Client: My target is a DUF6894 domain-containing protein from an unclassified Sphingomonas, possibly just one domain of it. The site spans helices, strands and a loop, mixing hydrophobic and acidic side chains.

Target: MLFLLILSPVQDVGGSIPHTDEMERYFLYLNEPGSRIADDEGFLAVDLNDAIRVATAGAREIMAAEILSGKLCFATSIQILNGRGATMHTAWFKDLVLVTDR

Starting nanobody: QVQLQESGGGLVAAGGSLRLSCAASGNVFIIRMMGWYRQAPGKERELVASILAAAFKHYADSVKGRFTISRDNAKNTVYLAMASLKPEDTAVYYCAAATKSGDGDLRLREDDVDYWGQGTQVTVSS

Here is the predicted structure of the unmutated complex.
Amino acid sequence: MLFLLILSPVQDVGGSIPHTDEMERYFLYLNEPGSRIADDEGFLAVDLNDAIRVATAGAREIMAAEILSGKLCFATSIQILNGRGATMHTAWFKDLVLVTDR
Amino acid sequence: QVQLQESGGGLVAAGGSLRLSCAASGNVFIIRMMGWYRQAPGKERELVASILAAAFKHYADSVKGRFTISRDNAKNTVYLAMASLKPEDTAVYYCAAATKSGDGDLRLREDDVDYWGQGTQVTVSS
């Protein structure tokens, strides 16, 4: 009699794998000198790193448009907040581009 | 000066979809925000959606979840993808552009609009 007969969990116990790809809602604040613009609608991302990629792309898009106008403001930042209003990250524009003079 | 040219309007059955386009030309580098307004017969003109950047968008409550604003920076073109259209979406749709954003939010306020398109008719039949 084989009690090692595995109640075979041929059933994938991996079916209980946490849903790490579940989306969370994040909110962005665009902070410019003298101005603060809130994104009240927010967006869905799978985790904070995903939200940082979205904010970084947005920051670079804004900087590209500023450069076409002949200006660039490094005091600007994008804050990333969770649904409870806690700041999770701040993307500083000056940290998102490499400026060289050589 | 900036010129805005809308396209993509037309007649569509309720539940259907349309995509509006707005191509900007001229001194487009001064444009900070773009958006869509609409005006139905006998109604005030209302904001539908606005965009500062891909990550910074606003929608009117009446279209949230059904309409999507987007932009193609290489073409200086903004789009409004409209799905699940209803007869109450019937209106003339106007492209709008501003050289600055308003304080505090992503609404493209009518008083801040610097450039208007000529409008495109959207008619949703029941």

Consultant: All structures and outcomes here are computed predictions, untested by experiment. Numbering is sequential along each chain, not by an antibody scheme, and residues are the binder's unless marked as the target's.

Client: What does Phe29→Tyr/Phe56→Leu do?

Consultant: Phe29 in CDR1 rests on target Leu68 and makes a backbone hydrogen bond to target Ser69; Phe56 in CDR2 contacts target Leu28, Leu30, Ile62 and Ile78. Predicted binding is improved, making this variant the template for further swaps. Tyr29 keeps only target Leu68, and Leu56 only target Leu28. The contacts don't explain the gain, and neither swap can be credited alone.

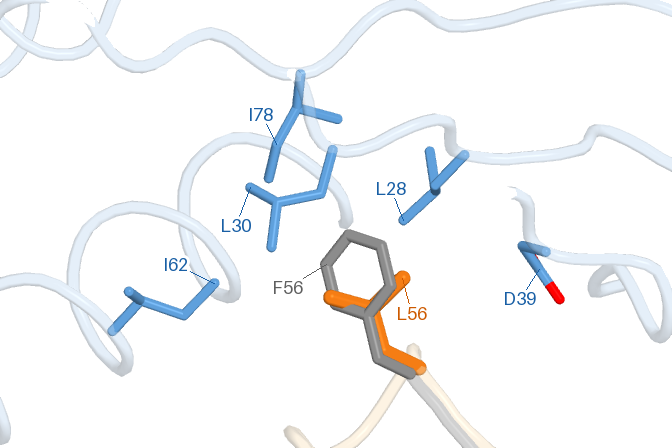
Phe56→Leu, with the old side chain gray, the new orange, and target Leu28, Leu30, Ile62 and Ile78 blue. In every panel, a dashed line is a polar contact in that particular model; the text goes by what most predictions agree on, which may be fewer bonds.

Client: And Asp105→Asn, in CDR3?

Consultant: Asp105 grazes target Ile37 and Ala38. Predicted binding is unchanged, so the template stays. Asn105 also brushes target Asp40; the charge here seems dispensable.

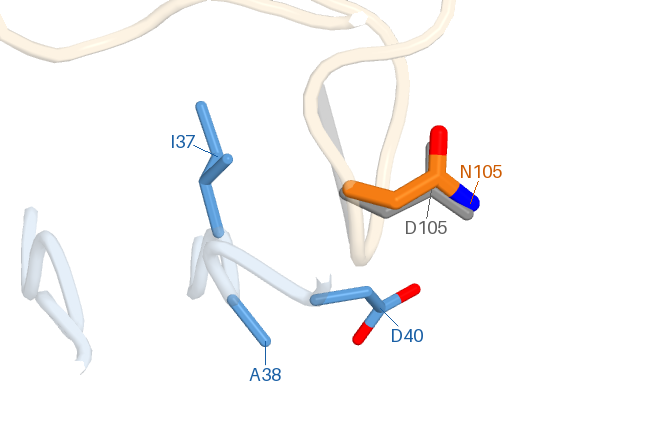
Asp105→Asn beside target Ile37, Ala38 and Asp40.

Client: What about Gly102→Ser?

Consultant: This CDR3 glycine just reaches target Ile37. The prediction holds level. Serine makes the same faint contact, suggesting a peripheral position.

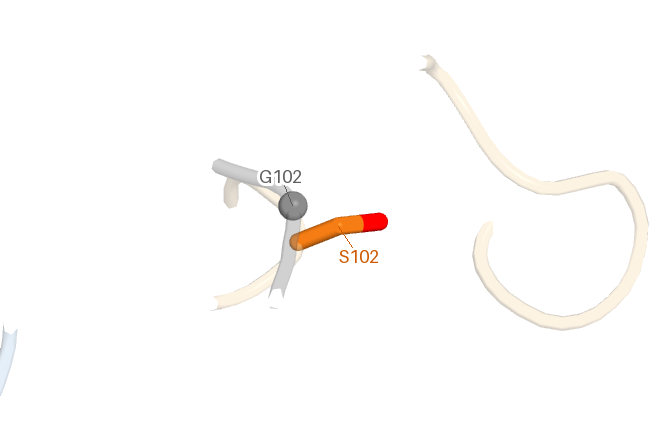
Gly102→Ser, with no target residue close enough to draw.

Client: Does Arg107→Asn matter?

Consultant: Arg107 in CDR3 forms a salt bridge with target Asp40. The variant is a poorer predicted binder. Asparagine finds no lasting contact, and losing a positive charge near this acidic loop is the likely cost.

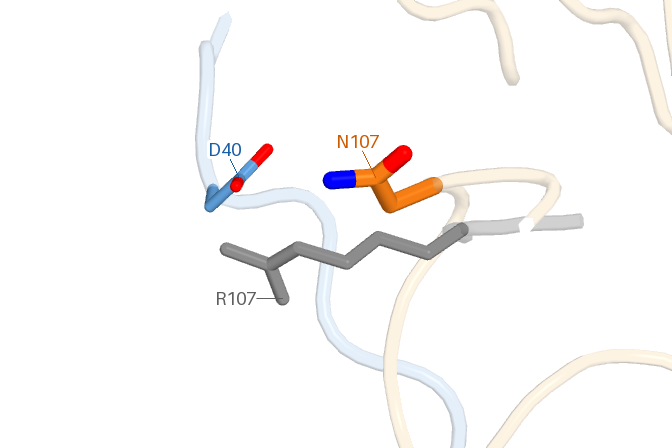
Arg107→Asn with target Asp40.

Client: How about Asp103→Gly/Asp105→Asn?

Consultant: In CDR3, Asp103 has no stable partner, while Asp105 skims target Ile37 and Ala38. Predicted binding is about the same. So are the contacts, and neither acid appears necessary.

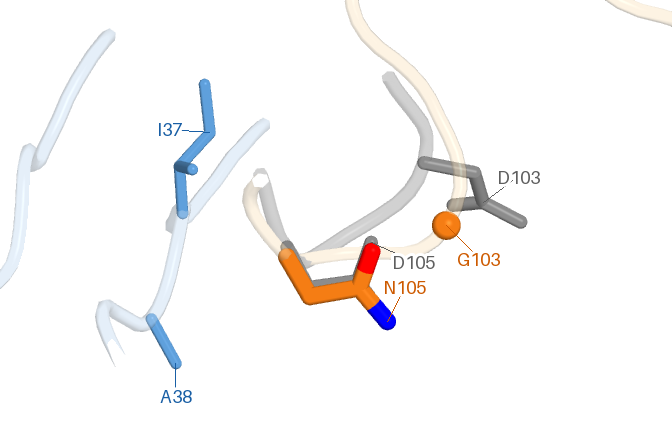
Asp103→Gly/Asp105→Asn with target Ile37 and Ala38.

Client: And Ala55→Pro/Asp103→Gly?

Consultant: Ala55 in CDR2 lightly touches target Leu28, Asp39 and Val54; Asp103 holds nothing steadily. This is a better predicted binder and becomes the template. Pro55 nestles against target Leu28, Val54 and Gly58, while Gly103 stays unengaged. Proline's ring plausibly fills a hollow and stiffens the loop, though it is never tested alone.

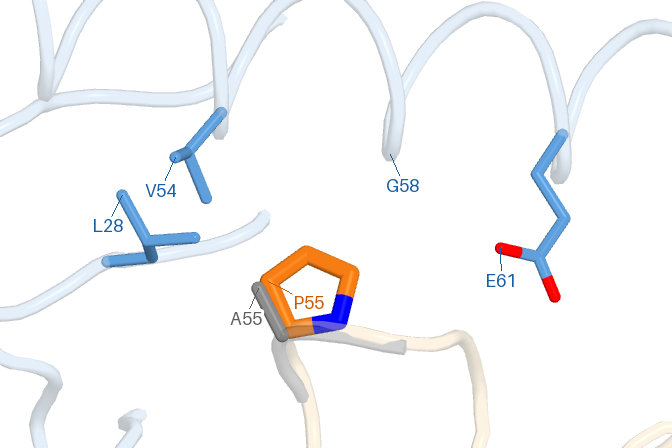
Ala55→Pro among target Leu28, Val54, Gly58 and Glu61.

Client: What happens with Leu56→Ile?

Consultant: Leu56 lies against target Leu28. Predicted binding is sharply reduced. Isoleucine only grazes target Leu28, Ile62 and Ile78, and framework Arg71 loses its salt bridge to target Glu61. Branching next to the backbone, which leucine and phenylalanine both lack, may fit badly here.

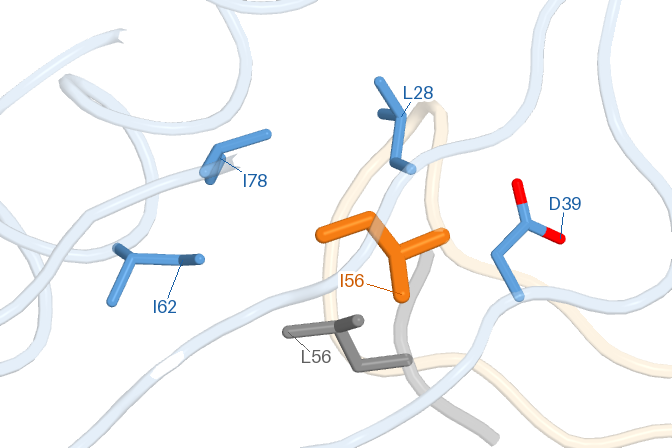
Leu56→Ile near target Leu28, Ile62 and Ile78.

Client: And Ala54→Gln/Leu106→Gln?

Consultant: Ala54 in CDR2 hydrogen-bonds through its backbone to target Glu61; Leu106 in CDR3 covers target Ile37 and Asp39. The result is a much poorer predicted binder. Gln54 keeps its bond, and Gln106 hydrogen-bonds to target Asp39 and the target's Asp40 backbone but leaves target Ile37. Among other shifts, Arg71's bridge disappears and Asp105 nears the like-charged target Asp40. New polar contacts may not repay lost hydrophobic packing, though either swap could be responsible.

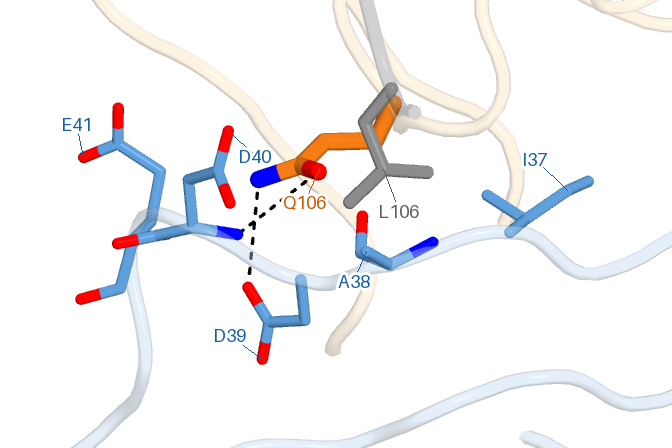
Leu106→Gln alongside target Ile37, Asp39 and Asp40.

Client: What does Tyr59→Phe do?

Consultant: Tyr59 in CDR2 has a backbone hydrogen bond to target Glu41. Predicted binding is essentially unaltered. Phenylalanine leans on that glutamate instead, and Arg71's bridge is lost, so neither the hydroxyl nor that bridge looks essential.

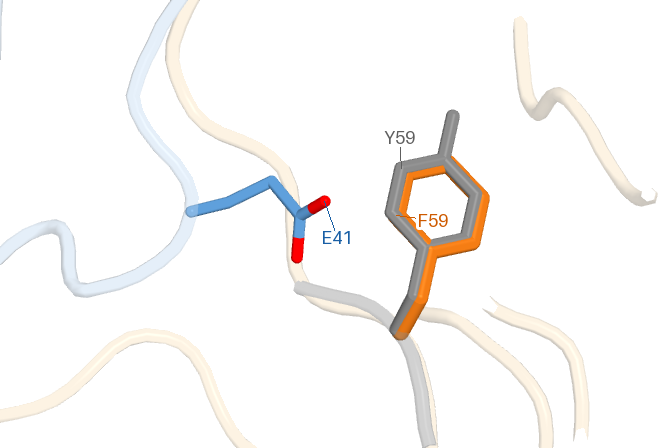
Tyr59→Phe by target Glu41, with the old binder overlaid on the new pose.

Client: How about Asp105→Leu?

Consultant: Asp105 still skims target Ile37 and Ala38. This swap reduces predicted binding. Leucine adds only a glancing touch on target Asp40, while Arg71 and Arg107 lose their bridges. Since asparagine is tolerated, the position probably prefers a polar side chain.

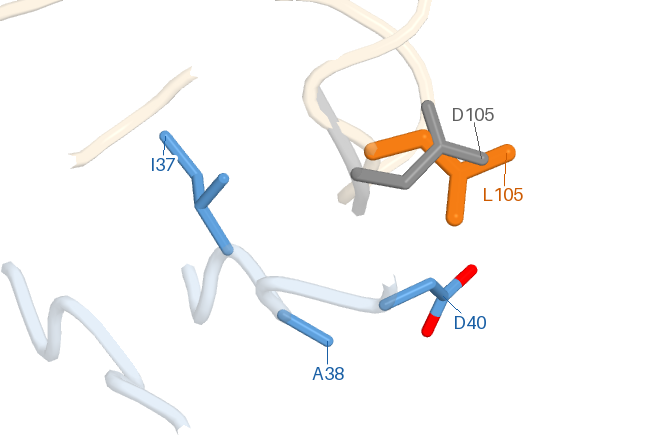
Asp105→Leu beside target Ile37, Ala38 and Asp40.

Client: And Tyr59→His?

Consultant: Tyr59 holds target Glu41 through its backbone alone. Predicted binding is improved, and His59 joins the template. It keeps that bond and adds packing and a side-chain hydrogen bond to the same glutamate, although Lys64 loses its salt bridge there. The smaller polar ring seems to offer a donor where tyrosine and phenylalanine cannot.

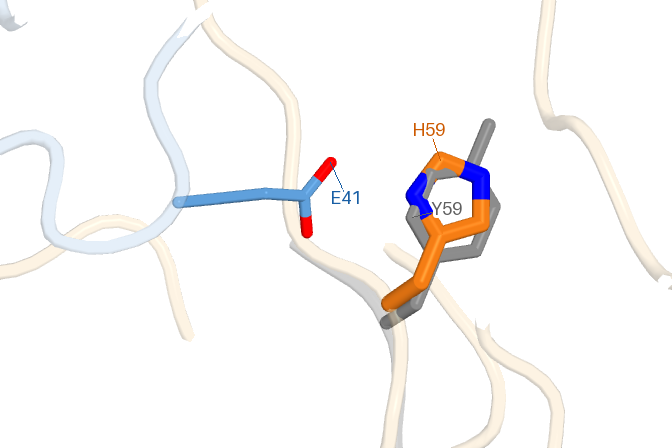
Tyr59→His next to target Glu41.

Client: What about Arg32→Leu/Leu52→Asp?

Consultant: Arg32 in CDR1 forms a salt bridge with target Glu32; Leu52 in CDR2 sits on target Leu30 and Ile62. Predicted binding is greatly reduced. The binder cannot be placed reliably, so new contacts are unknown. Removing a charge pair while pushing an acid into a hydrophobic patch is the probable cause.

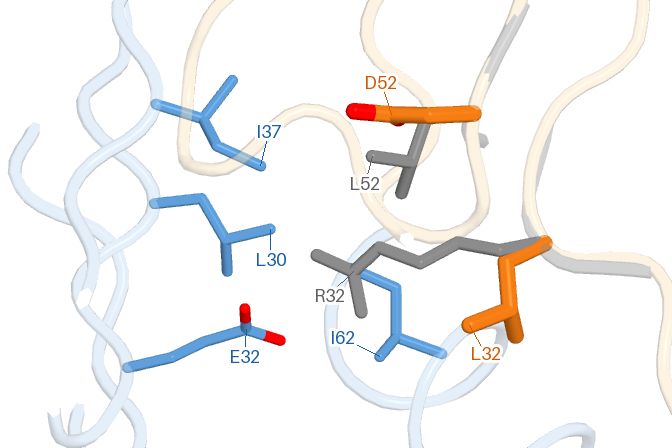
Arg32→Leu/Leu52→Asp overlaid on the earlier pose, with target Leu30, Glu32 and Ile62.

Client: And His58→Lys/Asp105→Leu?

Consultant: His58 in CDR2 brushes target Glu41, and Asp105 now sits near the like-charged target Asp40. The pair gives a poorer predicted binder. Lys58 gains a salt bridge to target Asp40 as Arg107 loses its own, and Leu105 merely grazes target Ile37 and Ala38. Leucine, unfavorable alone, may again be the cost.

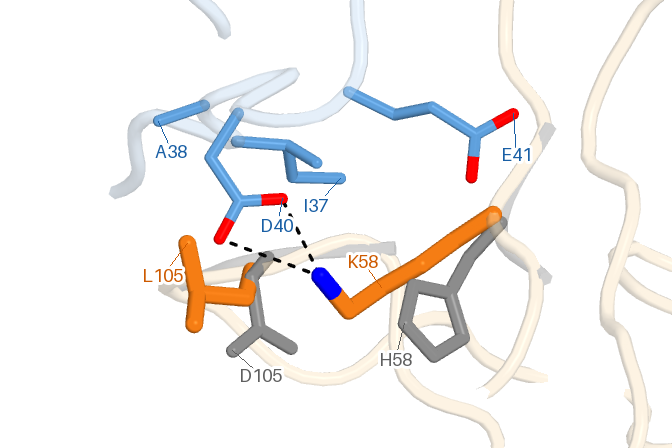
His58→Lys/Asp105→Leu with target Ile37, Ala38, Asp40 and Glu41.

Client: What comes of Pro55→Trp/Gly104→Lys?

Consultant: Pro55 fits against target Leu28, Val54 and Gly58; Gly104 in CDR3 pairs backbone to backbone with target Ala38. Predicted binding is strongly reduced. Lys104 keeps the pairing, and Trp55 additionally reaches target Ala55 and Ile78. However, Leu52 and Ala53 leave target Ile62, and Ala54 loses target Glu61. The bulky ring may pry CDR2 away, though lysine could contribute.

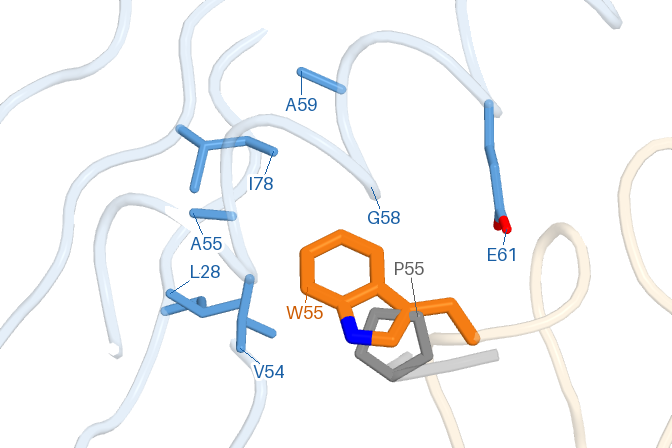
Pro55→Trp amid target Leu28, Val54, Gly58 and Ile78, with the old binder overlaid on the new pose.

Client: How does Arg107→Lys fare?

Consultant: Arg107 pairs with target Asp40. Predicted binding is unchanged. Lysine makes no persistent contact, so, given the asparagine result, positive charge nearby may matter more than the bridge itself.

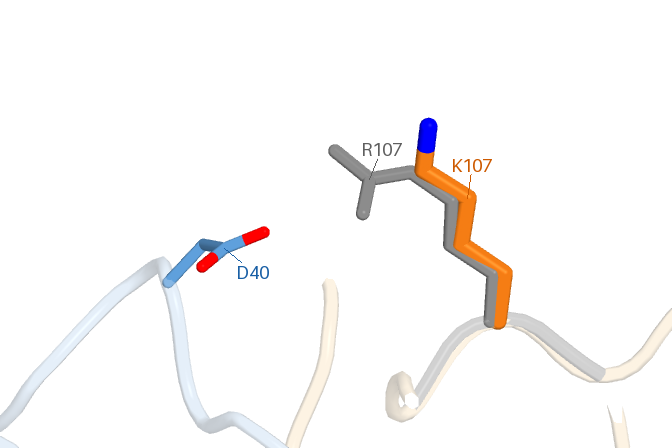
Arg107→Lys with target Asp40.

Client: And Arg32→Asn/Pro55→Ser?

Consultant: Arg32 bridges to target Glu32, and Pro55 meets target Leu28, Val54 and Gly58. This variant is a far poorer predicted binder. Asn32 has no steady partner, Ser55 hardly reaches those three residues, and both Leu52's packing and Arg71's bridge vanish. Two neighboring anchors probably weaken together.

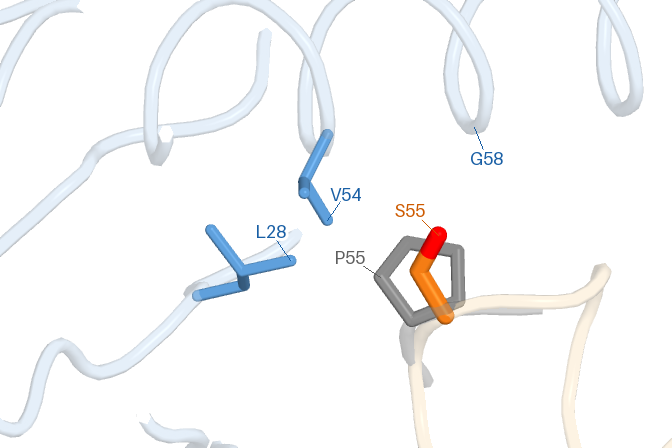
Pro55→Ser facing target Leu28, Val54 and Gly58.

Client: What about Tyr29→Asp/Arg32→His?

Consultant: Tyr29 rests on target Leu68, and Arg32 pairs with target Glu32. Predicted binding is reduced. Asp29 retains its contact, but His32 holds none, and Arg71's bridge goes. Histidine is probably too short and too weakly charged to replace arginine; an acid against leucine may also cost something.

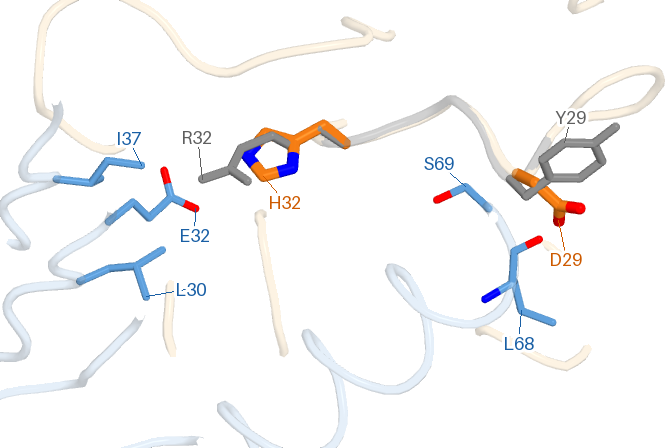
Tyr29→Asp/Arg32→His near target Glu32, Leu68 and Ser69.

Client: And His59→Tyr/Leu106→Ser?

Consultant: His59 grips target Glu41, and Leu106 covers target Ile37 and Asp39. A much poorer predicted binder results. Tyr59 keeps only the backbone bond, and Ser106 just brushes target Ile37 and Ala38. Arg71 and Asn73 release target Glu61, although Leu56 and Lys64 gain contacts. Lost packing at position 106 likely compounds the reversal of a favorable swap.

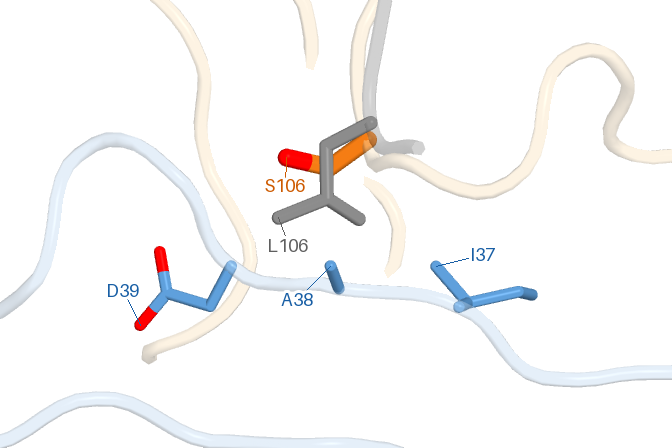
Leu106→Ser beside target Ile37, Ala38 and Asp39.

Client: Which design comes out best overall?

Consultant: The template carrying Phe29→Tyr/Ala55→Pro/Phe56→Leu/Tyr59→His/Asp103→Gly. It is a far better predicted binder than the start, with a confidently modelled interface.

Final nanobody: QVQLQESGGGLVAAGGSLRLSCAASGNVYIIRMMGWYRQAPGKERELVASILAAPLKHHADSVKGRFTISRDNAKNTVYLAMASLKPEDTAVYYCAAATKSGGGDLRLREDDVDYWGQGTQVTVSS

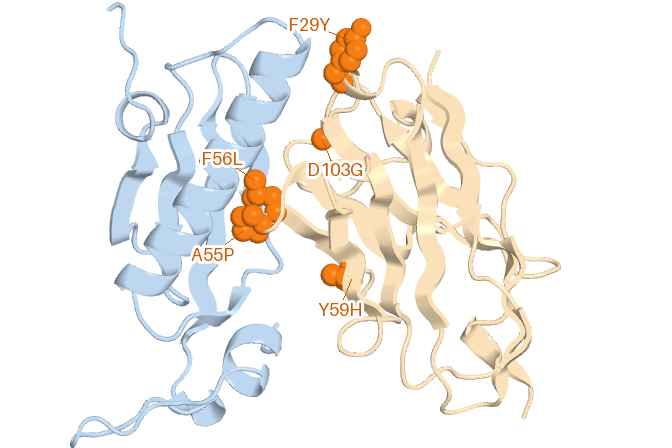
The final complex, with the target pale blue, the binder pale orange and changed side chains as orange spheres.

Client: So what does this target want from a binder?

Consultant: The predictions favor a compact hydrophobic CDR2: Leu52, Ala53, Pro55 and Leu56 against the patch around target Leu28, Leu30, Val54 and Ile62. On the flanks, Tyr29 covers target Leu68, Leu106 covers target Ile37, and Gly104's backbone pairs with target Ala38.

For the target's acids, they favor positive charges and hydrogen-bond donors: Arg32 for target Glu32, His59 for target Glu41, and arginine or lysine at 107 near target Asp40. Ala54's backbone, Arg71 and Asn73 meet target Glu61.

They disfavor isoleucine at 56, leucine at 105 and neutral asparagine at 107. Less certainly, because the evidence comes from paired swaps, they also disfavor replacing Arg32, putting polar residues at 52 or 106, and placing tryptophan or serine at 55.